Biochemist: The target is a nickel-responsive regulator from Methanomassiliicoccales, with the sequence: MITSDFSAYAVKIDIHLHERVLSAMLHSRIESLLSAIAKECMAAGATLIGHIKCLATTADHGFLAASVVDERVAPRSRGGLEDGIEEIAIVLNALLYGLSRDKVEEIVKSTAQQELDIPGAHIHLTDLDGDNHHGGHHHEHHAHDH

The starting minibinder is: MEILELAIFILDAVEDGNKAEVEYYMSKLKKDHPDEPELVKKVVKLLDEFMEKGMSPDEAIREFMEIMRNQ

Modelled complex:
């Protein structure tokens, strides 16, 4: 299965909501995010989407696990979100072939900014994987610098 | 990725019969959390129960969240 051109990229997306939003709208935006990432990766030249998955969590307003396997297939989800969310964290991992990890990162970050552009929301993205392209030494390079 | 996300991604891959993804996420779970062996062991045990006993995905996810909440 995994031979060449395989890429994996993980990100945490923290969303702080200053205005009340319906949980159904958040659910819809999260599914749209997965679909848009799949479509943009294929448009950019990916040869195969493996799986794009996320887990959205809240303190007390539920969770949503969602995934997409193909840009032409609707995302599926499990769980549920409740109204009244002020903060939600989304951990997303994209597994695919035919694009560099840096290109996948670029698409994921730009797509998240577009799809999660919710009135009254502030979003912050944090890379979760060490850079696998350079990751064998990233800890040492940065640890020496403090 | 945290143990919770990895556990849920493994569960999803098991439901799909996607052995390559199960191996990928299981390896990542063990590699990325070497200082949490008891927690990883609890999660792996629950994943085994899910596969062997036909536990529902919803019940497994609730159990994962309970394990993580008690940390």
């Amino acid at each position: 299965m995994i031979t060449s051109d395989f890429s994996a990229y993980a990100v945490k997306i923290d969303i702080h909501l200053h205005e009340r939003v319906l949980s159904a709208m958040l659910h819809s935006r999260i599914e749209s995010l997965l679909s848009a990432i799949a479509k943009e990766c294929m448009a950019a030249g990916a040869t195969l989407i493996g799986h794009i998955k996320c887990l959205a969590t809240t303190a007390d307003h539920g969770f949503l696990a969602a995934s997409v396997v193909d840009e032409r297939v609707a995302p599926r989800s499990r769980g549920g979100l409740e109204d009244g969310i002020e903060e939600i964290a989304i951990v997303l991992n994209a597994l695919l072939y035919g694009l560099s990890r840096d290109k996948v990162e670029e698409i994921v970050k730009s797509t998240a900014q577009q799809e999660l552009d919710i009135p009254g929301a502030h979003i912050h993205l944090t890379d979760l994987d060490g850079d696998n392209h350079h990751g064998g030494h990233h800890h040492e390079h940065h640890a020496h610098d403090h | 990725m945290e143990i919770l996300e990895l556990a849920i991604f493994i569960l999803d891959a098991v439901e799909d019969g996607n052995k390559a993804e199960v191996e990928y996420y299981m390896s990542k779970l063990k590699k990325d959390h070497p200082d949490e062996p008891e927690l990883v062991k609890k999660v792996v045990k629950l994943l085994d129960e899910f596969m062997e006993k036909g536990m529902s995905p919803d019940e497994a996810i609730r159990e994962f969240m309970e394990i993580m909440r008690n940390q």

Structural biologist: All structures and binding effects here are computed predictions, not laboratory measurements.

Biochemist: What does A13Q do in the binder's first helix?

Structural biologist: It is predicted to be highly damaging. A13 only grazes target K53, and glutamine merely brushes target H51 and K53. Binder Y25 picks up H51, but binder L4, F9 and D12 all lose interactions, suggesting that the longer side chain displaces the helix.

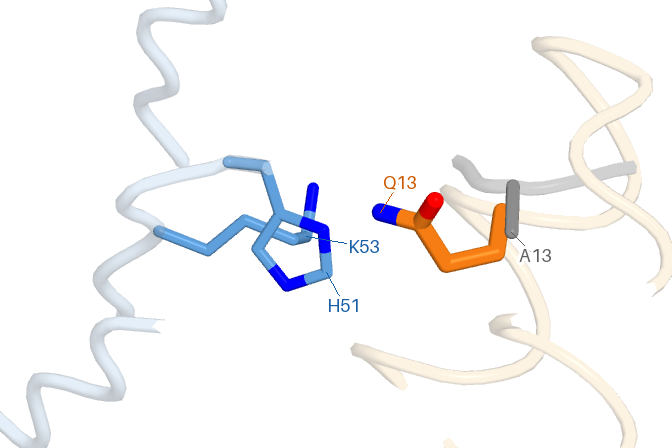
A13Q beside target H51 and K53, with the old side chain gray, the new one orange and target residues blue. Each close-up shows one of several predicted models, with close polar atoms joined by dashes; the discussion ignores those that don't recur across predictions.

Biochemist: And Y25Q, in the second helix?

Structural biologist: The variant is predicted to bind much worse. Y25 rests against target K53 and L95 and hydrogen-bonds to N93. With glutamine, no reliable binding arrangement emerges. It is polar too, but probably cannot replace the ring's broad surface.

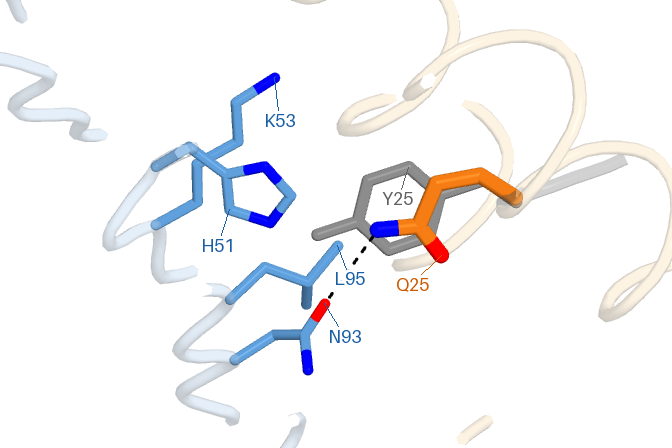
Y25Q with target H51, K53, N93 and L95.

Biochemist: What about its neighbor, Y24F?

Structural biologist: That is predicted to be deleterious. Tyrosine lies against target F6 and L95, while phenylalanine keeps only L95, and binder L4, F9 and Y25 also lose contacts. The hydroxyl may help seat the ring, though no hydrogen bond is evident.

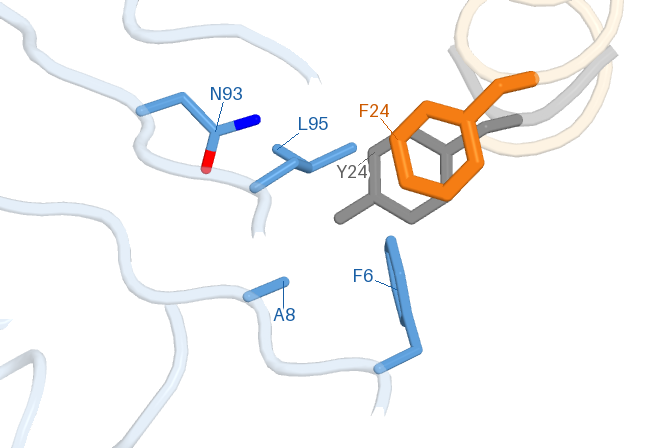
Y24F with target F6, A8, N93 and L95.

Biochemist: How does L4F fare, early in the first helix?

Structural biologist: It is predicted to bind worse. Both side chains meet target L55, but the surrounding contacts rearrange, and binder Y25 loses its hydrogen bond to target N93. The bulkier ring may shift the binder without finding a new partner.

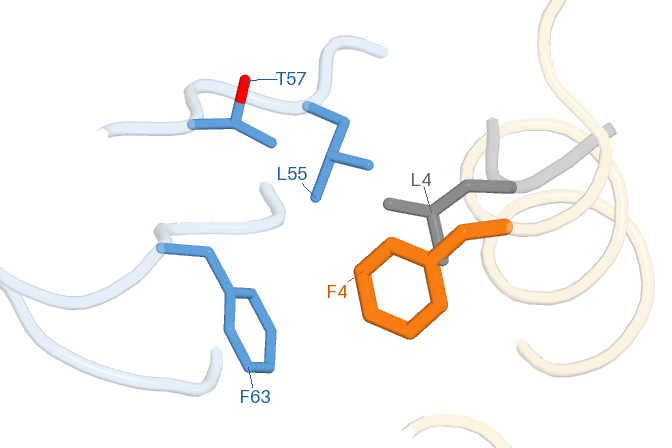
L4F with target L55, T57 and F63.

Biochemist: What happens with A13F?

Structural biologist: The prediction is strongly deleterious. Alanine sits just within reach of target K53, whereas phenylalanine leaves the binder's placement uncertain. Together with the glutamine result, this suggests little room here for either polar or hydrophobic bulk.

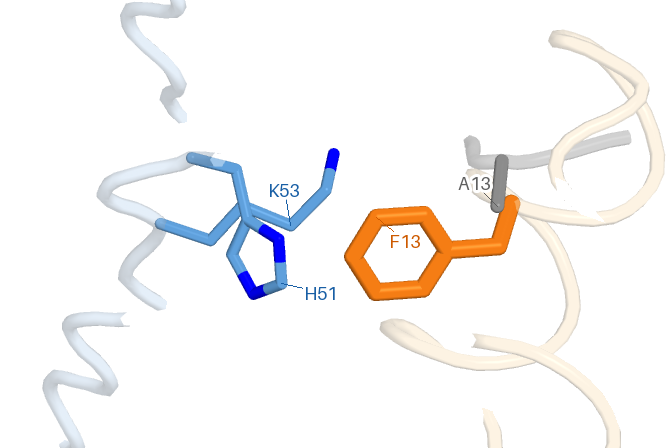
A13F with target H51 and K53.

Biochemist: And D12M, one position earlier?

Structural biologist: It is predicted to be beneficial and becomes the working design. Aspartate forms salt bridges with target K53 and R76; methionine instead lies across K53, A65 and A66. Binder D16 now pairs with K53, and binder F9 gains target L55 while losing a backbone hydrogen bond to K53. Covering a nonpolar patch seems worth more here than aspartate's charge.

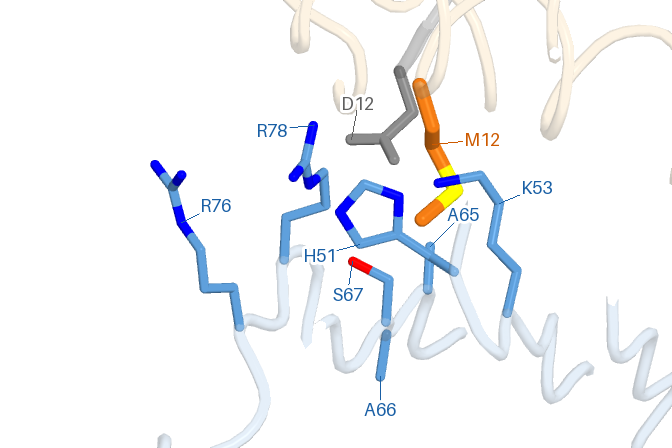
D12M with target K53, A65, A66 and R76.

Biochemist: With M12 in place, what does E2D do near the N-terminus?

Structural biologist: Predicted binding is worse. E2 sits near the like-charged target D145, while aspartate has no lasting partner. Binder D32 now approaches target D129, perhaps adding repulsion, but the contacts offer no clear explanation.

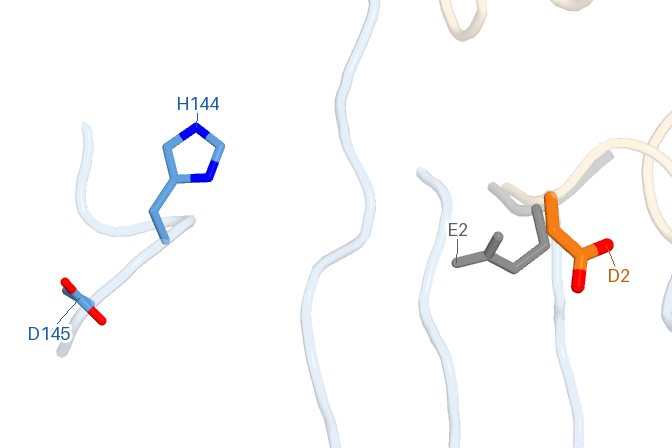
E2D with target H144 and D145.

Biochemist: What about E21K, in the second helix?

Structural biologist: It is predicted to be severely damaging. E21 forms a salt bridge with target K53, and with lysine no dependable complex appears. Reversing the charge presumably turns attraction into repulsion.

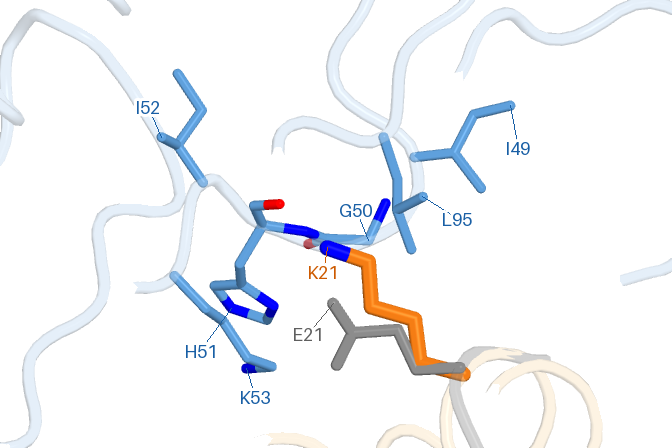
E21K laid onto the earlier design's pose, with target H51, K53 and L95.

Biochemist: How does E15Y compare, in the first helix?

Structural biologist: It is predicted to be neutral, and the working design keeps glutamate. The salt bridge with target R78 gives way to a glancing contact, while binder M65 gains target L55. That bridge appears dispensable, or the new packing offsets its loss.

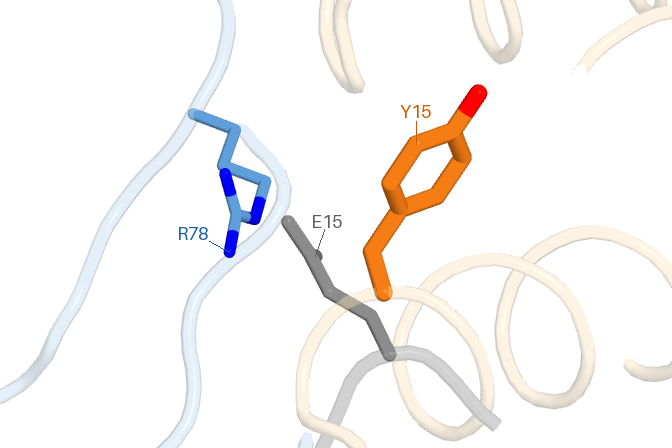
E15Y with target R78.

Biochemist: And F9N, midway along that helix?

Structural biologist: The variant is predicted to bind far worse. F9 covers the target strand at K53, C54 and L55, and with asparagine the binder cannot be placed reliably. A small amide is probably a poor cover for that surface.

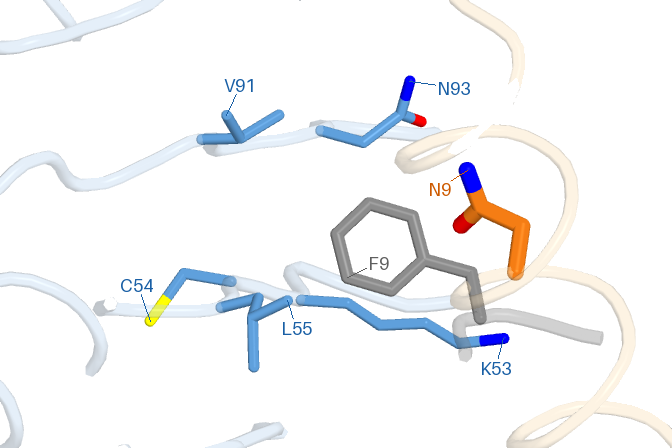
F9N with target K53, C54 and L55.

Biochemist: What comes of E23D, in the second helix?

Structural biologist: It is predicted to be tolerated, without gain, so E23 stays. Neither acid contacts the target consistently, which probably explains the indifference, though binder E15 and D58 pick up target R76 and R78, respectively.

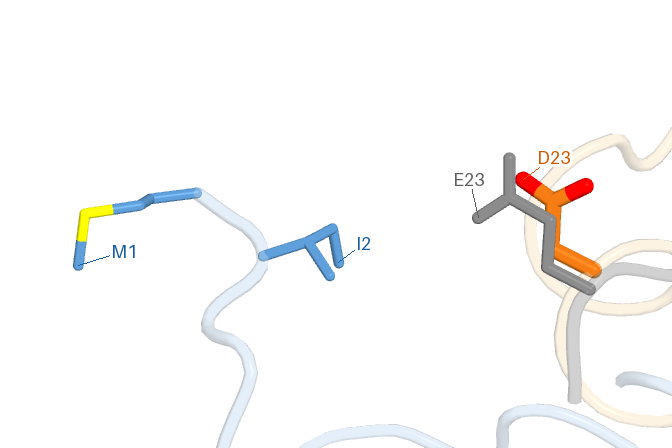
E23D with target M1 and I2.

Biochemist: What about E21L+P57N+D58A, spanning the second and fourth helices?

Structural biologist: The combination is predicted to be deleterious. L21 trades the salt bridge with target K53 for packing against H51 and K53. N57 only skims target R78, where proline fits closely, and A58 loses aspartate's hydrogen bond to the target G79 backbone. Any of these could contribute.

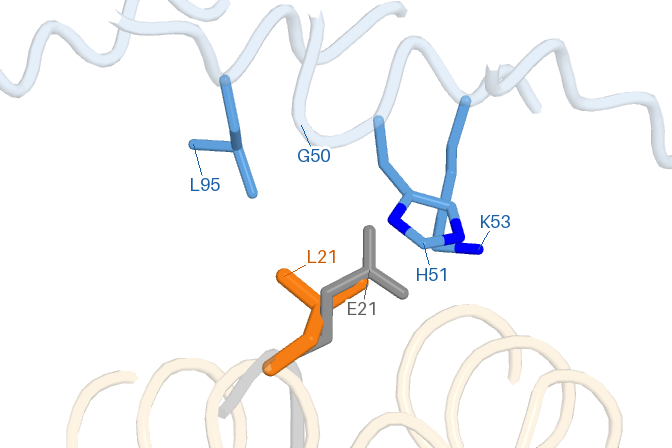
E21L with target G50, H51, K53 and L95.

Biochemist: How does F9V do?

Structural biologist: It is predicted to be very damaging. Valine loses phenylalanine's hold on target K53, C54 and L55, only brushing K53 and N93. Binder M1, M12 and Y25 also shed contacts. Hydrophobicity without reach seems insufficient.

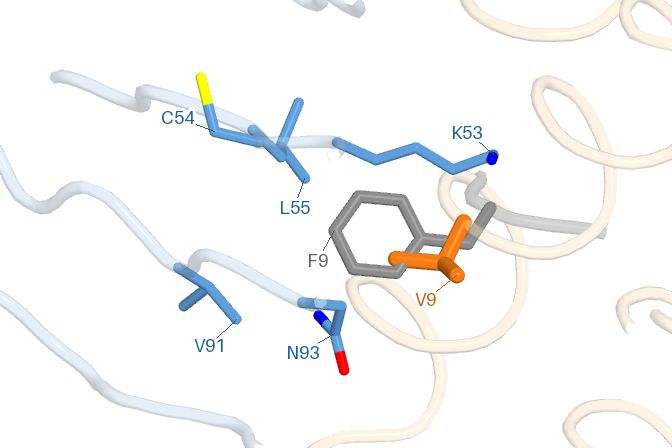
F9V with target K53, C54, L55 and N93.

Biochemist: And F9Q?

Structural biologist: Again, predicted binding is far worse. Glutamine yields no trustworthy arrangement in place of the ring's packing on target K53 through L55. All the replacements point to a need for a large nonpolar surface.

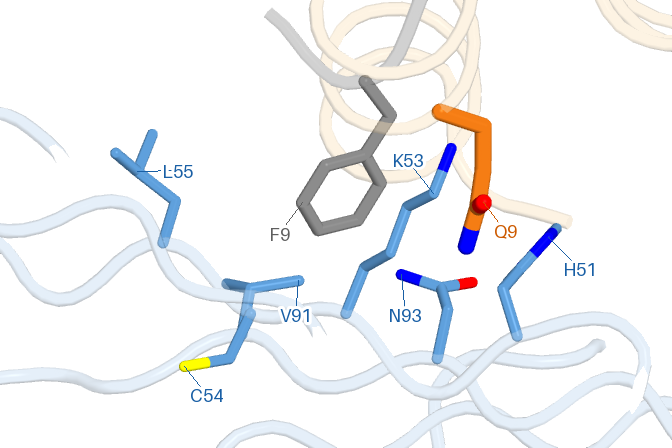
F9Q with target K53, C54 and L55.

Biochemist: What does E5A+I8V+D16E do to the first helix?

Structural biologist: It is predicted to be advantageous, and the working design takes all three substitutions. The smaller A5 and V8 retain their contacts with target V91 and L55, respectively. E16 keeps the K53 salt bridge and adds a hydrogen bond to target S67. Binder E2 and D58 gain salt bridges with target K12 and R78. Longer reach at 16 and less bulk at 5 and 8 may improve the fit, but their contributions cannot be separated.

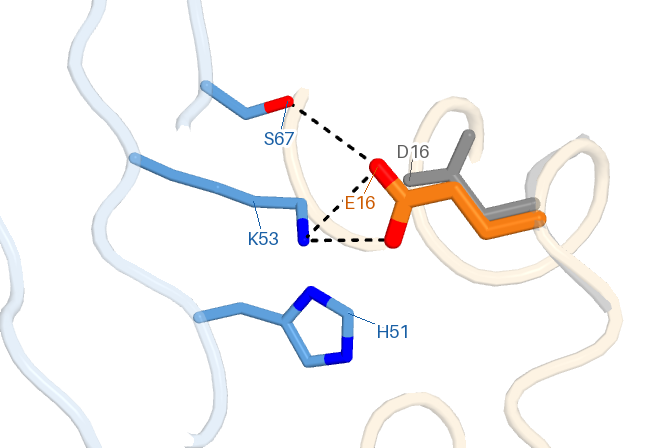
D16E with target H51, K53 and S67.

Biochemist: From there, what about A5I?

Structural biologist: It is predicted to bind worse. Isoleucine adds target L55 to alanine's V91 contact, but binder L4 and F9 lose L55, and binder E2 loses its bridge to target K12. The branched side chain may crowd out its neighbors.

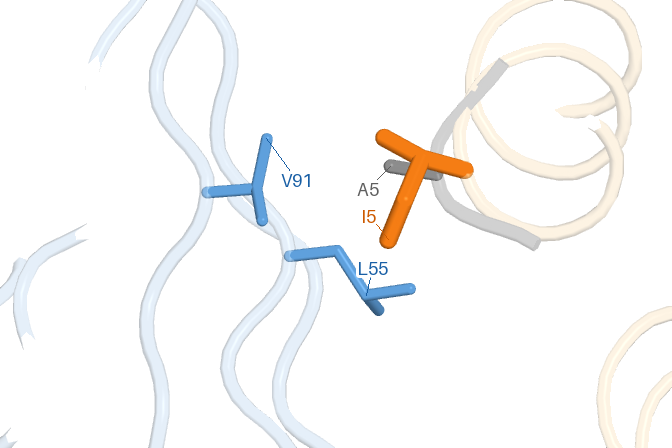
A5I with target L55 and V91.

Biochemist: And S56E, in the loop before the fourth helix?

Structural biologist: The substitution is predicted to be beneficial and is carried forward. Neither residue holds a contact with the target, so the cause is unclear. The effect may be indirect: binder F9, D58 and M65 gain packing against target N93, F63 and H61, respectively, while binder Y24 loses target A8.

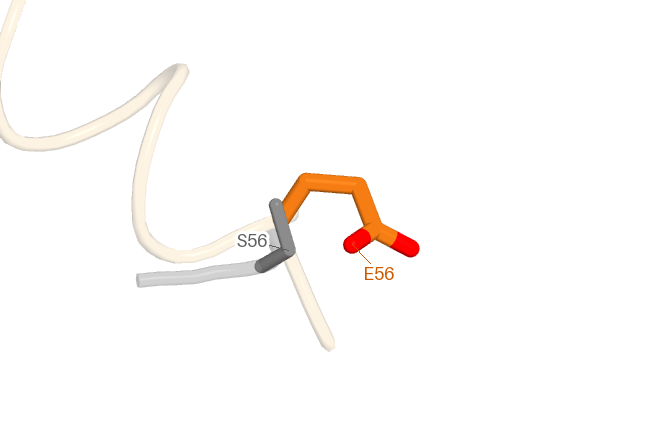
S56E, with no target residue close enough to be drawn.

Biochemist: Which design comes out best overall?

Structural biologist: The one carrying E5A+I8V+D12M+D16E+S56E, which has a confidently modelled interface and is predicted to bind far better than the start: MEILALAVFILMAVEEGNKAEVEYYMSKLKKDHPDEPELVKKVVKLLDEFMEKGMEPDEAIREFMEIMRNQ

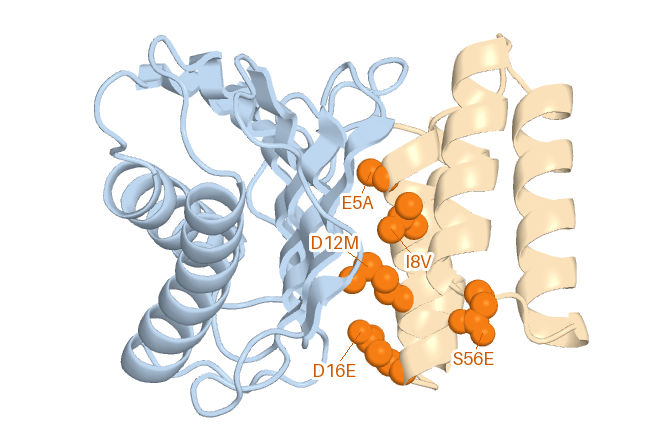
The final complex, with the target pale blue, the binder pale orange and side chains that differ from the start as orange spheres.

Biochemist: So what does this target want from a binder?

Structural biologist: The predictions favor nonpolar cover across its strands, with acids around the basic K53. Binder F9 supplies a large ring over target K53 through L55, and M12 a flexible hydrophobic chain over A65 and A66. Tyrosines are favored at binder 24 and 25, against target L95, with Y25 hydrogen-bonding to N93. Binder E16 and E21 pair with target K53, while the fourth helix rests on target F63 and R78.

The predictions disfavor bulk at binder 4 and 13, isoleucine in place of A5, small or polar replacements for F9, aspartate at 2 and a positive charge at 21. Binder 15 and 23 appear more forgiving.